The target is a CPG4 domain-containing protein from Romanomermis culicivorax.

Target sequence: MQGNTGNSQSIVDTAYKPSSKCLNQCPAENFKTMVLGSFSMLEFMCISHNKEAKKEFPCLNKIHQETQKICDPKCQFYKQAIKKWESLRMTPEIVHDKFDELAQIFSKSCSYEKCEKNCSSTVIINNCGNDGKSFMDSFWRSMLESLNNTTMVANMILTDSGSRGRRFPLCLN

Starting minibinder: SPFRMIVFLITRLVIVLLIYKRKDPKIYEKAKKHLKIAIKAYIALLEKSDDPEKEKLKKRFRELYNAI

Backbone model:
Amino acid sequence: MQGNTGNSQSIVDTAYKPSSKCLNQCPAENFKTMVLGSFSMLEFMCISHNKEAKKEFPCLNKIHQETQKICDPKCQFYKQAIKKWESLRMTPEIVHDKFDELAQIFSKSCSYEKCEKNCSSTVIINNCGNDGKSFMDSFWRSMLESLNNTTMVANMILTDSGSRGRRFPLCLN
Amino acid sequence: SPFRMIVFLITRLVIVLLIYKRKDPKIYEKAKKHLKIAIKAYIALLEKSDDPEKEKLKKRFRELYNAI
């Protein structure tokens, strides 16, 4: 299936806007959380923070390789969960069969992104100013909220399905 | 990289969908439709980007797309 939408406004019109209209007509809270999570980057960049994104994202994108080169070695300790994720197959049985490994991936991916955010702060300020740093902090905060809301849905389903005591960890600030 | 954070978020959503498939297939089918649309949109945006991990992240998005 080829999804060729053209530019970012075309993607907003063909993907986000139709899904957003469904939210207004669909009262189920867990479904609403999943649709909002699916489109969270597009909504942030193209709708709610579009002016800031247009101003700040070109510089942040320009320095991404330099930032990664500086910070990946410093954050290597947390990368094990990411490499382990690359080897896991996403099957219908994965939550039952690999719960502990998934929980580690949830936790370690949060730690990795926090490490990268903290390490990159100086590079971002020096190259893109305090406004660039503020925009990136807002993006990370929005994405952490989406990650945690999605995790809470998973945990509610696990609780409703039995008394196994299995809970995925939330991302802490 | 915003795309790396999005891959982690989409991973969580796929896991939620896999749990829902057994509990409520109607919610599963509706949410799957929207998630697949979103994944395709992120692949298209990633294709136009300079992300140094572009090919690796595209592979992960495709795996996630095909898992549901």
């Amino acid at each position: 299936m080829q999804g060729n939408t053209g530019n970012s406004q075309s993607i907003v019109d063909t993907a986000y806007k139709p899904s957003s209209k469904c939210l207004n007509q669909c009262p189920a809270e867990n479904f609403k959380t999943m649709v909002l999570g699916s489109f969270s980057m597009l909504e942030f960049m193209c709708i709610s923070h579009n002016k800031e994104a247009k101003k700040e994202f070109p510089c942040l994108n320009k320095i991404h390789q330099e930032t990664q080169k500086i910070c990946d070695p410093k954050c290597q300790f947390y990368k094990q969960a990411i490499k382990k994720w690359e080897s896991l197959r996403m099957t219908p049985e994965i939550v039952h069969d690999k719960f502990d490994e998934l929980a580690q991936i949830f936790s370690k991916s949060c730690s990795y992104e926090k490490c990268e955010k903290n390490c990159s702060s100086t590079v971002i300020i020096n190259n893109c100013g305090n406004d660039g740093k503020s925009f990136m902090d807002s993006f990370w905060r929005s994405m952490l909220e989406s990650l945690n809301n999605t995790t809470m849905v998973a945990n509610m389903i696990l609780t409703d399905s039995g008394s196994r005591g299995r809970r995925f960890p939330l991302c802490l600030n | 990289s915003p795309f790396r954070m999005i891959v982690f978020l989409i991973t969580r959503l796929v896991i939620v969908l896999l749990i829902y498939k057994r509990k409520d297939p109607k919610i599963y089918e509706k949410a799957k439709k929207h998630l697949k649309i979103a994944i395709k949109a992120y692949i298209a945006l990633l294709e136009k980007s300079d992300d140094p991990e572009k090919e690796k992240l595209k592979k992960r998005f495709r795996e996630l797309y095909n898992a549901i």

Every structure here is a computed model, and every binding outcome is a prediction drawn from those models, not a measurement.

Would changing the binder's isoleucine 19 to glutamate and alanine 38 to proline be a predicted gain or loss for binding? In the template, meaning the best design so far, Ile19 in helix 1 rests against target Val95, Ile157 and Leu158, and Ala38 in helix 2 against target Ser38 and Phe39. Neither one, so the template stays. Glu19 gives up Ile157 but hydrogen-bonds to target His96 and Ser163 and forms a salt bridge with Arg166, while Pro38 keeps the alanine's partners. The polar bonds may offset the lost hydrophobic contact.

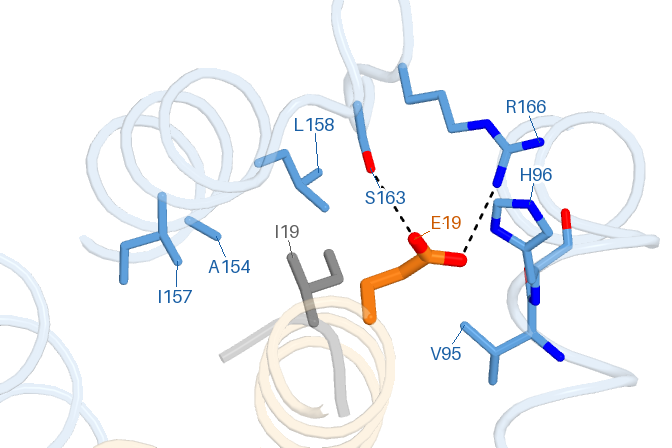
Isoleucine 19 to glutamate near target Val95, His96 and Arg166, with the old side chain gray, the new one orange and target residues blue. The close-ups each come from a single predicted structure, whose polar contacts are dashed; some don't hold up in repeat predictions, and the text doesn't count them.

Does isoleucine 19 to valine, at that same hydrophobic patch, make this a better binder in the models? No, a worse one. Val19 keeps target Val95 and Ile157 but no longer reaches Leu158. The shorter side chain probably leaves a gap and, unlike glutamate, offers no polar bonds in exchange.

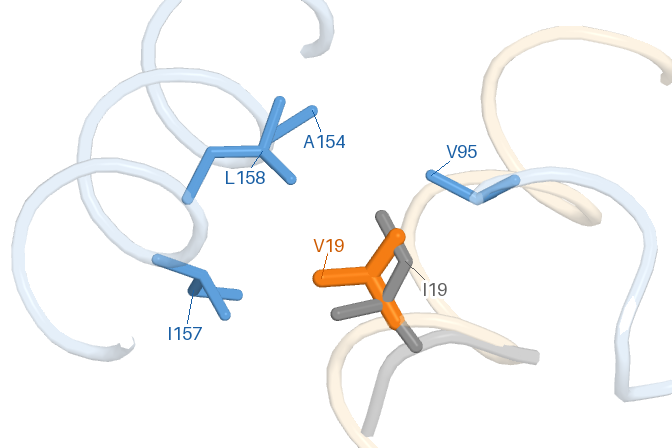
Isoleucine 19 to valine, with target Val95, Ile157 and Leu158.

Relative to the template, would isoleucine 6 to histidine with threonine 11 to isoleucine be expected to raise or lower binding? In helix 1, Ile6 touches target Met41 and Thr11 touches target Trp85. Neither; binding would likely be unchanged, and the pair is dropped. His6 hydrogen-bonds to the backbone of target Ser38 and meets Ser40, Met41 and Met143, while Ile11 stays on Trp85. The added contacts bring no evident benefit.

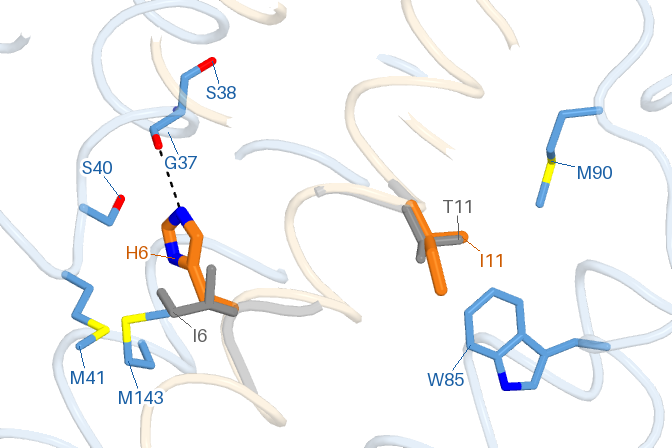
Isoleucine 6 to histidine and threonine 11 to isoleucine, with target Ser38, Met41, Trp85 and Met143.

Leu13, midway along the binder's first helix, lies against target Met34, Gly37, Ser38 and Thr150. Would leucine 13 to phenylalanine be a gain or a loss? A predicted loss. Phe13 has the same partners, so the contacts alone do not explain it. A rigid ring may fit less comfortably than leucine so near the target's helix at Gly37.

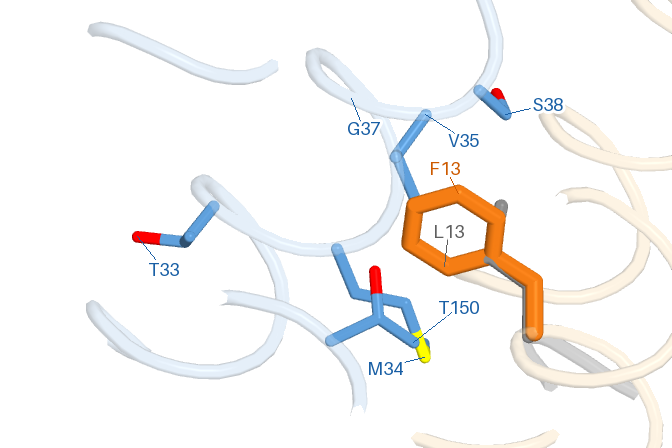
Leucine 13 to phenylalanine, with target Met34, Gly37, Ser38 and Thr150.

Does valine 14 to leucine, where helix 1 touches target Met90, improve modeled binding? No, it weakens it. Leu14 still meets only Met90, and the small shifts elsewhere give no clear cause. The extra bulk seems to find nothing useful to fill.

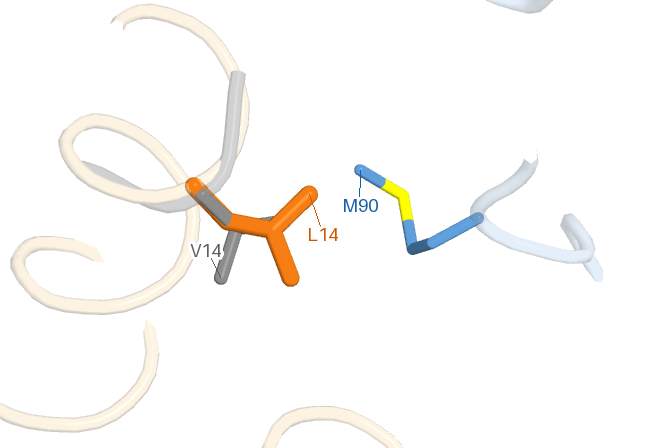
Valine 14 to leucine, with target Met90.

The binder's Arg4 lies on target Tyr112 and forms a salt bridge with Glu113, and its Ile6 touches target Met41. Would arginine 4 to glutamate with isoleucine 6 to arginine be expected to raise or lower binding? Lower it, most likely, and by a wide margin. Glu4 trades the Glu113 bridge for one with target Lys79 and hydrogen-bonds to Tyr112, while Arg6 lies against target Met41 and Met143. An acid near Glu113 and a charge among methionines could each be costly, but this round cannot separate them.

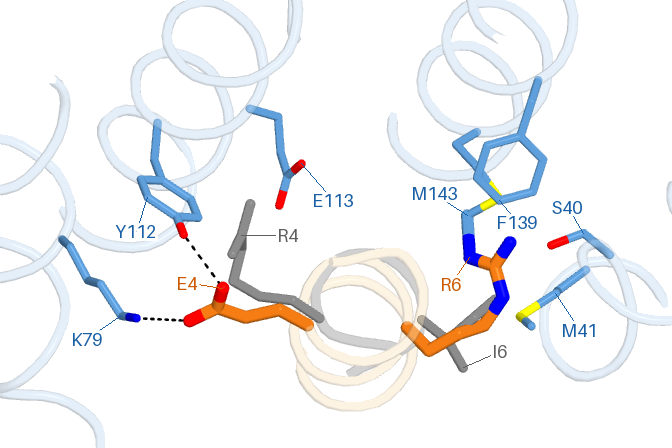
Arginine 4 to glutamate and isoleucine 6 to arginine, with target Met41, Lys79, Tyr112, Glu113 and Met143.

Would isoleucine 10 to threonine be a predicted gain or loss, given that this helix 1 residue only grazes target Ser38? Neither one, and the template is unchanged. Thr10 makes no lasting contact with the target. The position probably contributes too little for a smaller, more polar side chain to matter.

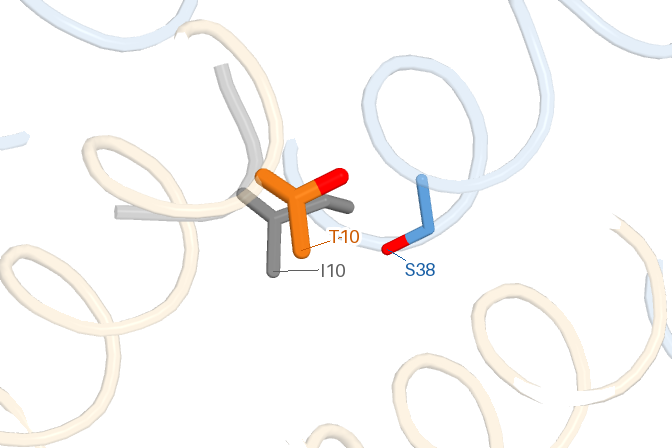
Isoleucine 10 to threonine, with target Ser38.

The binder's Leu9 nestles against target Met143, Ser146 and Leu147. Does leucine 9 to methionine make a better binder? No, it is predicted to make a worse one. Met9 keeps Met143 and Leu147 but exchanges Ser146 for target Gly37. Both residues are hydrophobic, so the likely difference is shape, with branched leucine filling the site better than a slender, flexible chain.

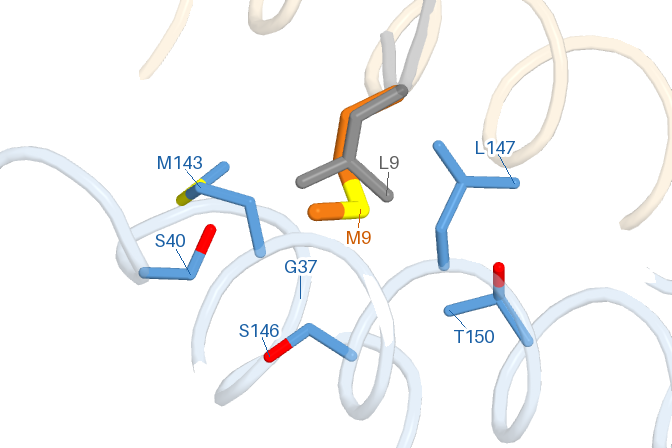
Leucine 9 to methionine, with target Gly37, Met143, Ser146 and Leu147.

Would arginine 12 to proline be expected to raise or lower binding? The binder's Arg12 lies against target Phe106, Leu147 and Thr150, with hydrogen bonds to Thr151 and the Phe106 backbone. Neither; binding would likely stay level, so the arginine remains. Pro12 loses those bonds and touches target Phe106 and Phe168. Since even proline, a poor helix former, can stand in, the arginine's bonds may barely repay the cost of burying its charge.

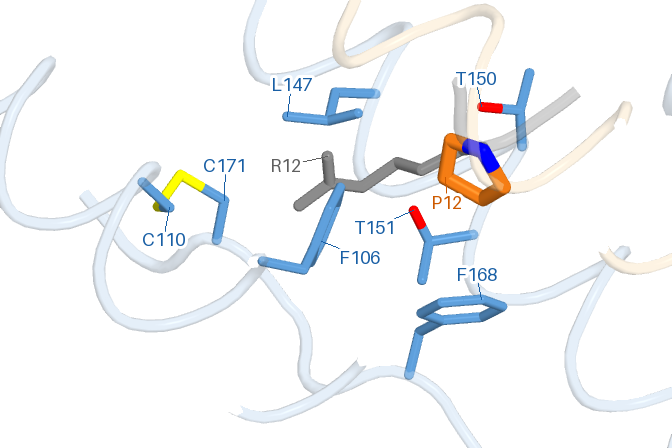
Arginine 12 to proline, with target Phe106, Leu147, Thr151 and Phe168.

Would leucine 9 to asparagine with proline 52 to tryptophan be a gain or a loss? Leu9 occupies its site by target Met143, Ser146 and Leu147, and Pro52, in a binder loop, touches target His64 and Gln65. A loss, by prediction. Asn9 drops Ser146 and hydrogen-bonds to the backbone of target Gly37. Trp52 adds a hydrogen bond to His64 and contact with target Gln68. A polar amide in place of leucine is a plausible cause, given the methionine result, though the tryptophan may share the blame.

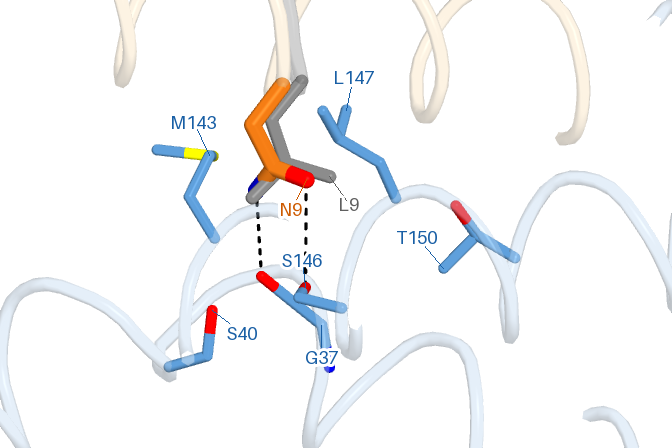
Leucine 9 to asparagine, with target Gly37, Met143, Ser146 and Leu147.

Do leucine 18 to tyrosine and alanine 31 to leucine make a better binder in the models? Leu18, late in helix 1, touches target Thr91, and Ala31 in helix 2 touches target Phe31 and Met34. Yes, they do, and this design becomes the template. Tyr18 spreads across target Met90, Thr91, Pro92, Ile94 and Val95 and hydrogen-bonds to the Met90 backbone. Leu31 keeps the alanine's partners with a larger hydrophobic side chain. Either or both could supply the gain by covering more nonpolar surface.

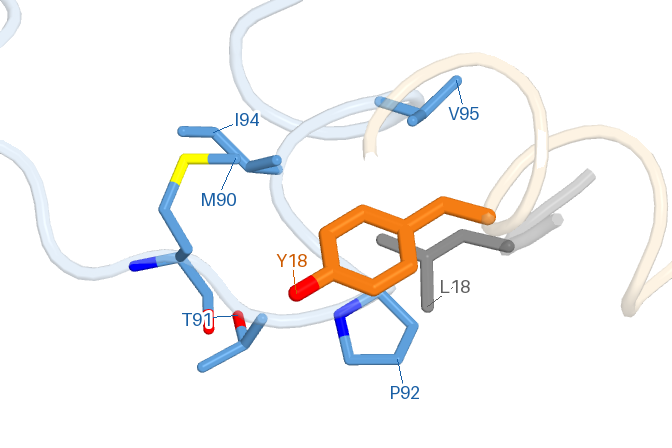
Leucine 18 to tyrosine, with target Met90, Thr91, Pro92, Ile94 and Val95.

In this template, Phe3 touches target Met45, and Ile6 touches target Met41, Met45 and Phe139. Would phenylalanine 3 to tyrosine with isoleucine 6 to serine be expected to raise or lower binding? Neither, most likely, and they are not kept. Tyr3 shifts to Met41, and Ser6 only brushes Met41 and target Met143. The binder's Pro2 picks up Met41 and Met45, which may make up for the lost packing.

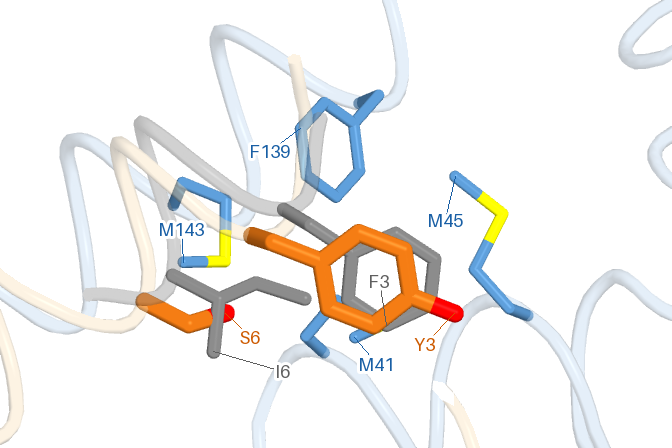
Phenylalanine 3 to tyrosine and isoleucine 6 to serine, with target Met41, Met45, Phe139 and Met143.

Would isoleucine 27 to glutamate be a gain or a loss, where helix 2 makes only glancing contact with target Phe31? A predicted gain, and it joins the template. Glu27 settles against Phe31 but forms no salt bridge or hydrogen bond with the target, so the contacts explain little. Its carbon stem may cover the ring while the charge faces water, which could suit this edge better than a poorly buried isoleucine.

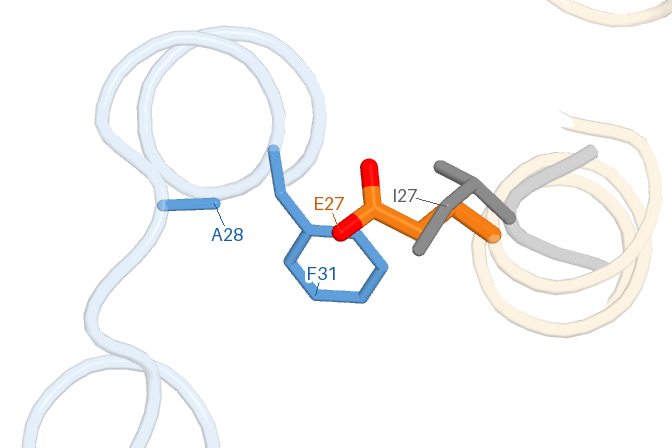
Isoleucine 27 to glutamate, with target Ala28 and Phe31.

The binder's Ile19 now touches target Val95, Ala154, Ile157, Leu158 and Phe168. Does isoleucine 19 to methionine improve predicted binding? No, it is no different, and isoleucine stays. Met19 keeps all those partners but Phe168. Like glutamate and unlike valine, it reaches Leu158, which suggests that length matters here more than exact shape.

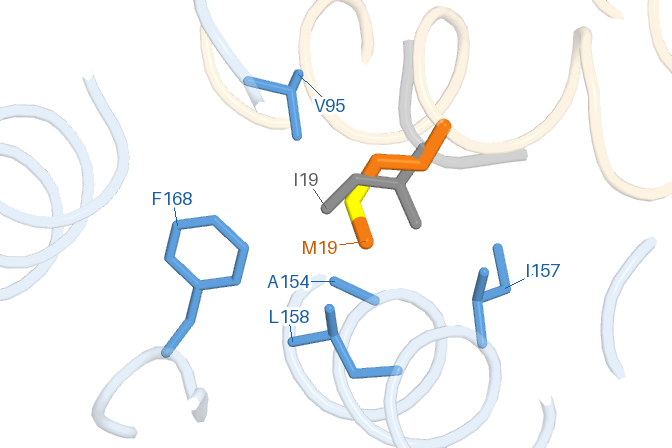
Isoleucine 19 to methionine, with target Val95, Ala154, Ile157, Leu158 and Phe168.

Would arginine 60 to leucine, where helix 3 rests on target Glu86, be expected to raise or lower binding? Neither; it would likely leave binding unchanged, so the template stands. Leu60 touches target Trp85 instead. The arginine had no salt bridge to lose, and one modest contact apparently replaces another.

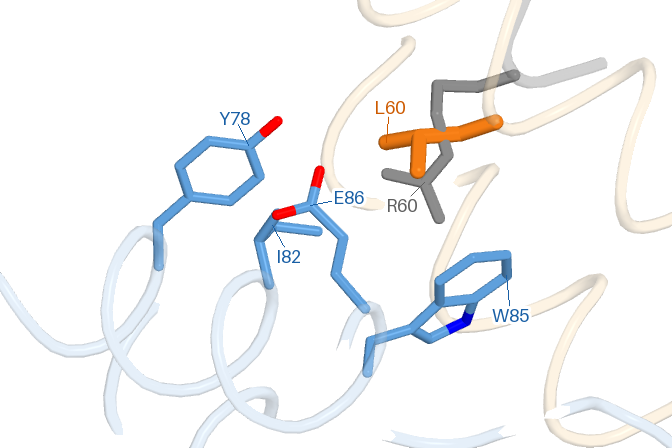
Arginine 60 to leucine, with target Trp85 and Glu86.

Would tyrosine 18 to isoleucine with alanine 41 to phenylalanine be a gain or a loss? The binder's Tyr18 covers target Met90, Thr91, Pro92 and Val95, hydrogen-bonding to the backbone of Met90 and Thr91, while Ala41 in helix 2 touches target Leu42. A loss in the models. Ile18 retains only Pro92, and Phe41 adds target Ile11. Losing the ring and its bonds is a likely cause, consistent with the earlier gain when tyrosine arrived, but both rounds carried a second mutation.

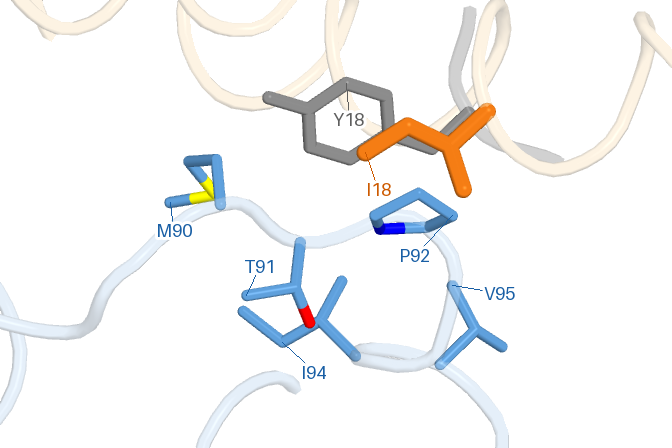
Tyrosine 18 to isoleucine, with target Met90, Thr91, Pro92 and Val95.

The template's Arg12 lies against target Phe106 and Leu147 and hydrogen-bonds to the Phe106 backbone. Does arginine 12 to phenylalanine make a better binder? Yes, by prediction it does, and it is kept. Phe12 fits among target Trp85, Phe106, Leu147, Thr150, Thr151 and Phe168. This largely aromatic pocket seems to reward a side chain that is both bulky and nonpolar. Arginine offers the bulk and proline the nonpolar character, but phenylalanine offers both.

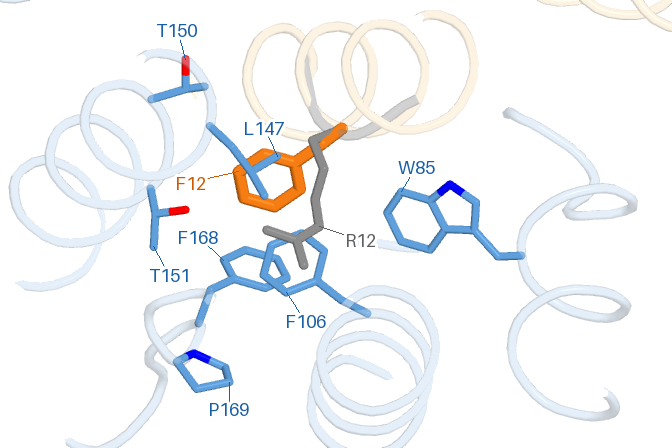
Arginine 12 to phenylalanine, with target Trp85, Phe106, Leu147, Thr150, Thr151 and Phe168.

That design is the best overall. It carries Phe12, Tyr18, Glu27 and Leu31, has a confidently modeled interface, and is predicted to bind far better than the starting design.

Final sequence: SPFRMIVFLITFLVIVLYIYKRKDPKEYEKLKKHLKIAIKAYIALLEKSDDPEKEKLKKRFRELYNAI

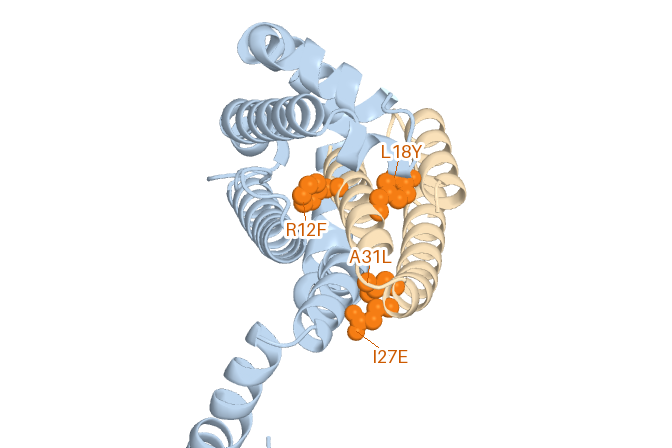
The final complex, with the target pale blue, the binder pale orange and side chains that differ from the start as orange spheres.

The predictions favor a binder whose first helix carries the interface with well-fitted, mostly hydrophobic side chains. They favor phenylalanine at binder position 12, in the pocket lined by target Trp85, Phe106 and Phe168, along with leucines at 9 and 13, valine at 14 and a side chain at 19 long enough to reach target Leu158. Tyrosine at 18, over target Met90 to Val95, and leucine at 31, against target Phe31 and Met34, are favored as a pair. Glutamate suits position 27, at the edge beside target Phe31. Positions 10 and 60 look tolerant of the changes tried.

The predictions disfavor extra bulk at binder positions 13 and 14, methionine and probably asparagine at 9, valine at 19, and isoleucine at 18 combined with phenylalanine at 41. Above all, they disfavor glutamate at 4 combined with arginine at 6, which argues for keeping the binder's Arg4 paired with target Glu113 and leaving position 6 uncharged. Added hydrogen bonds and salt bridges are no guarantee of better modeled binding against this target, where a close nonpolar fit appears to count for more.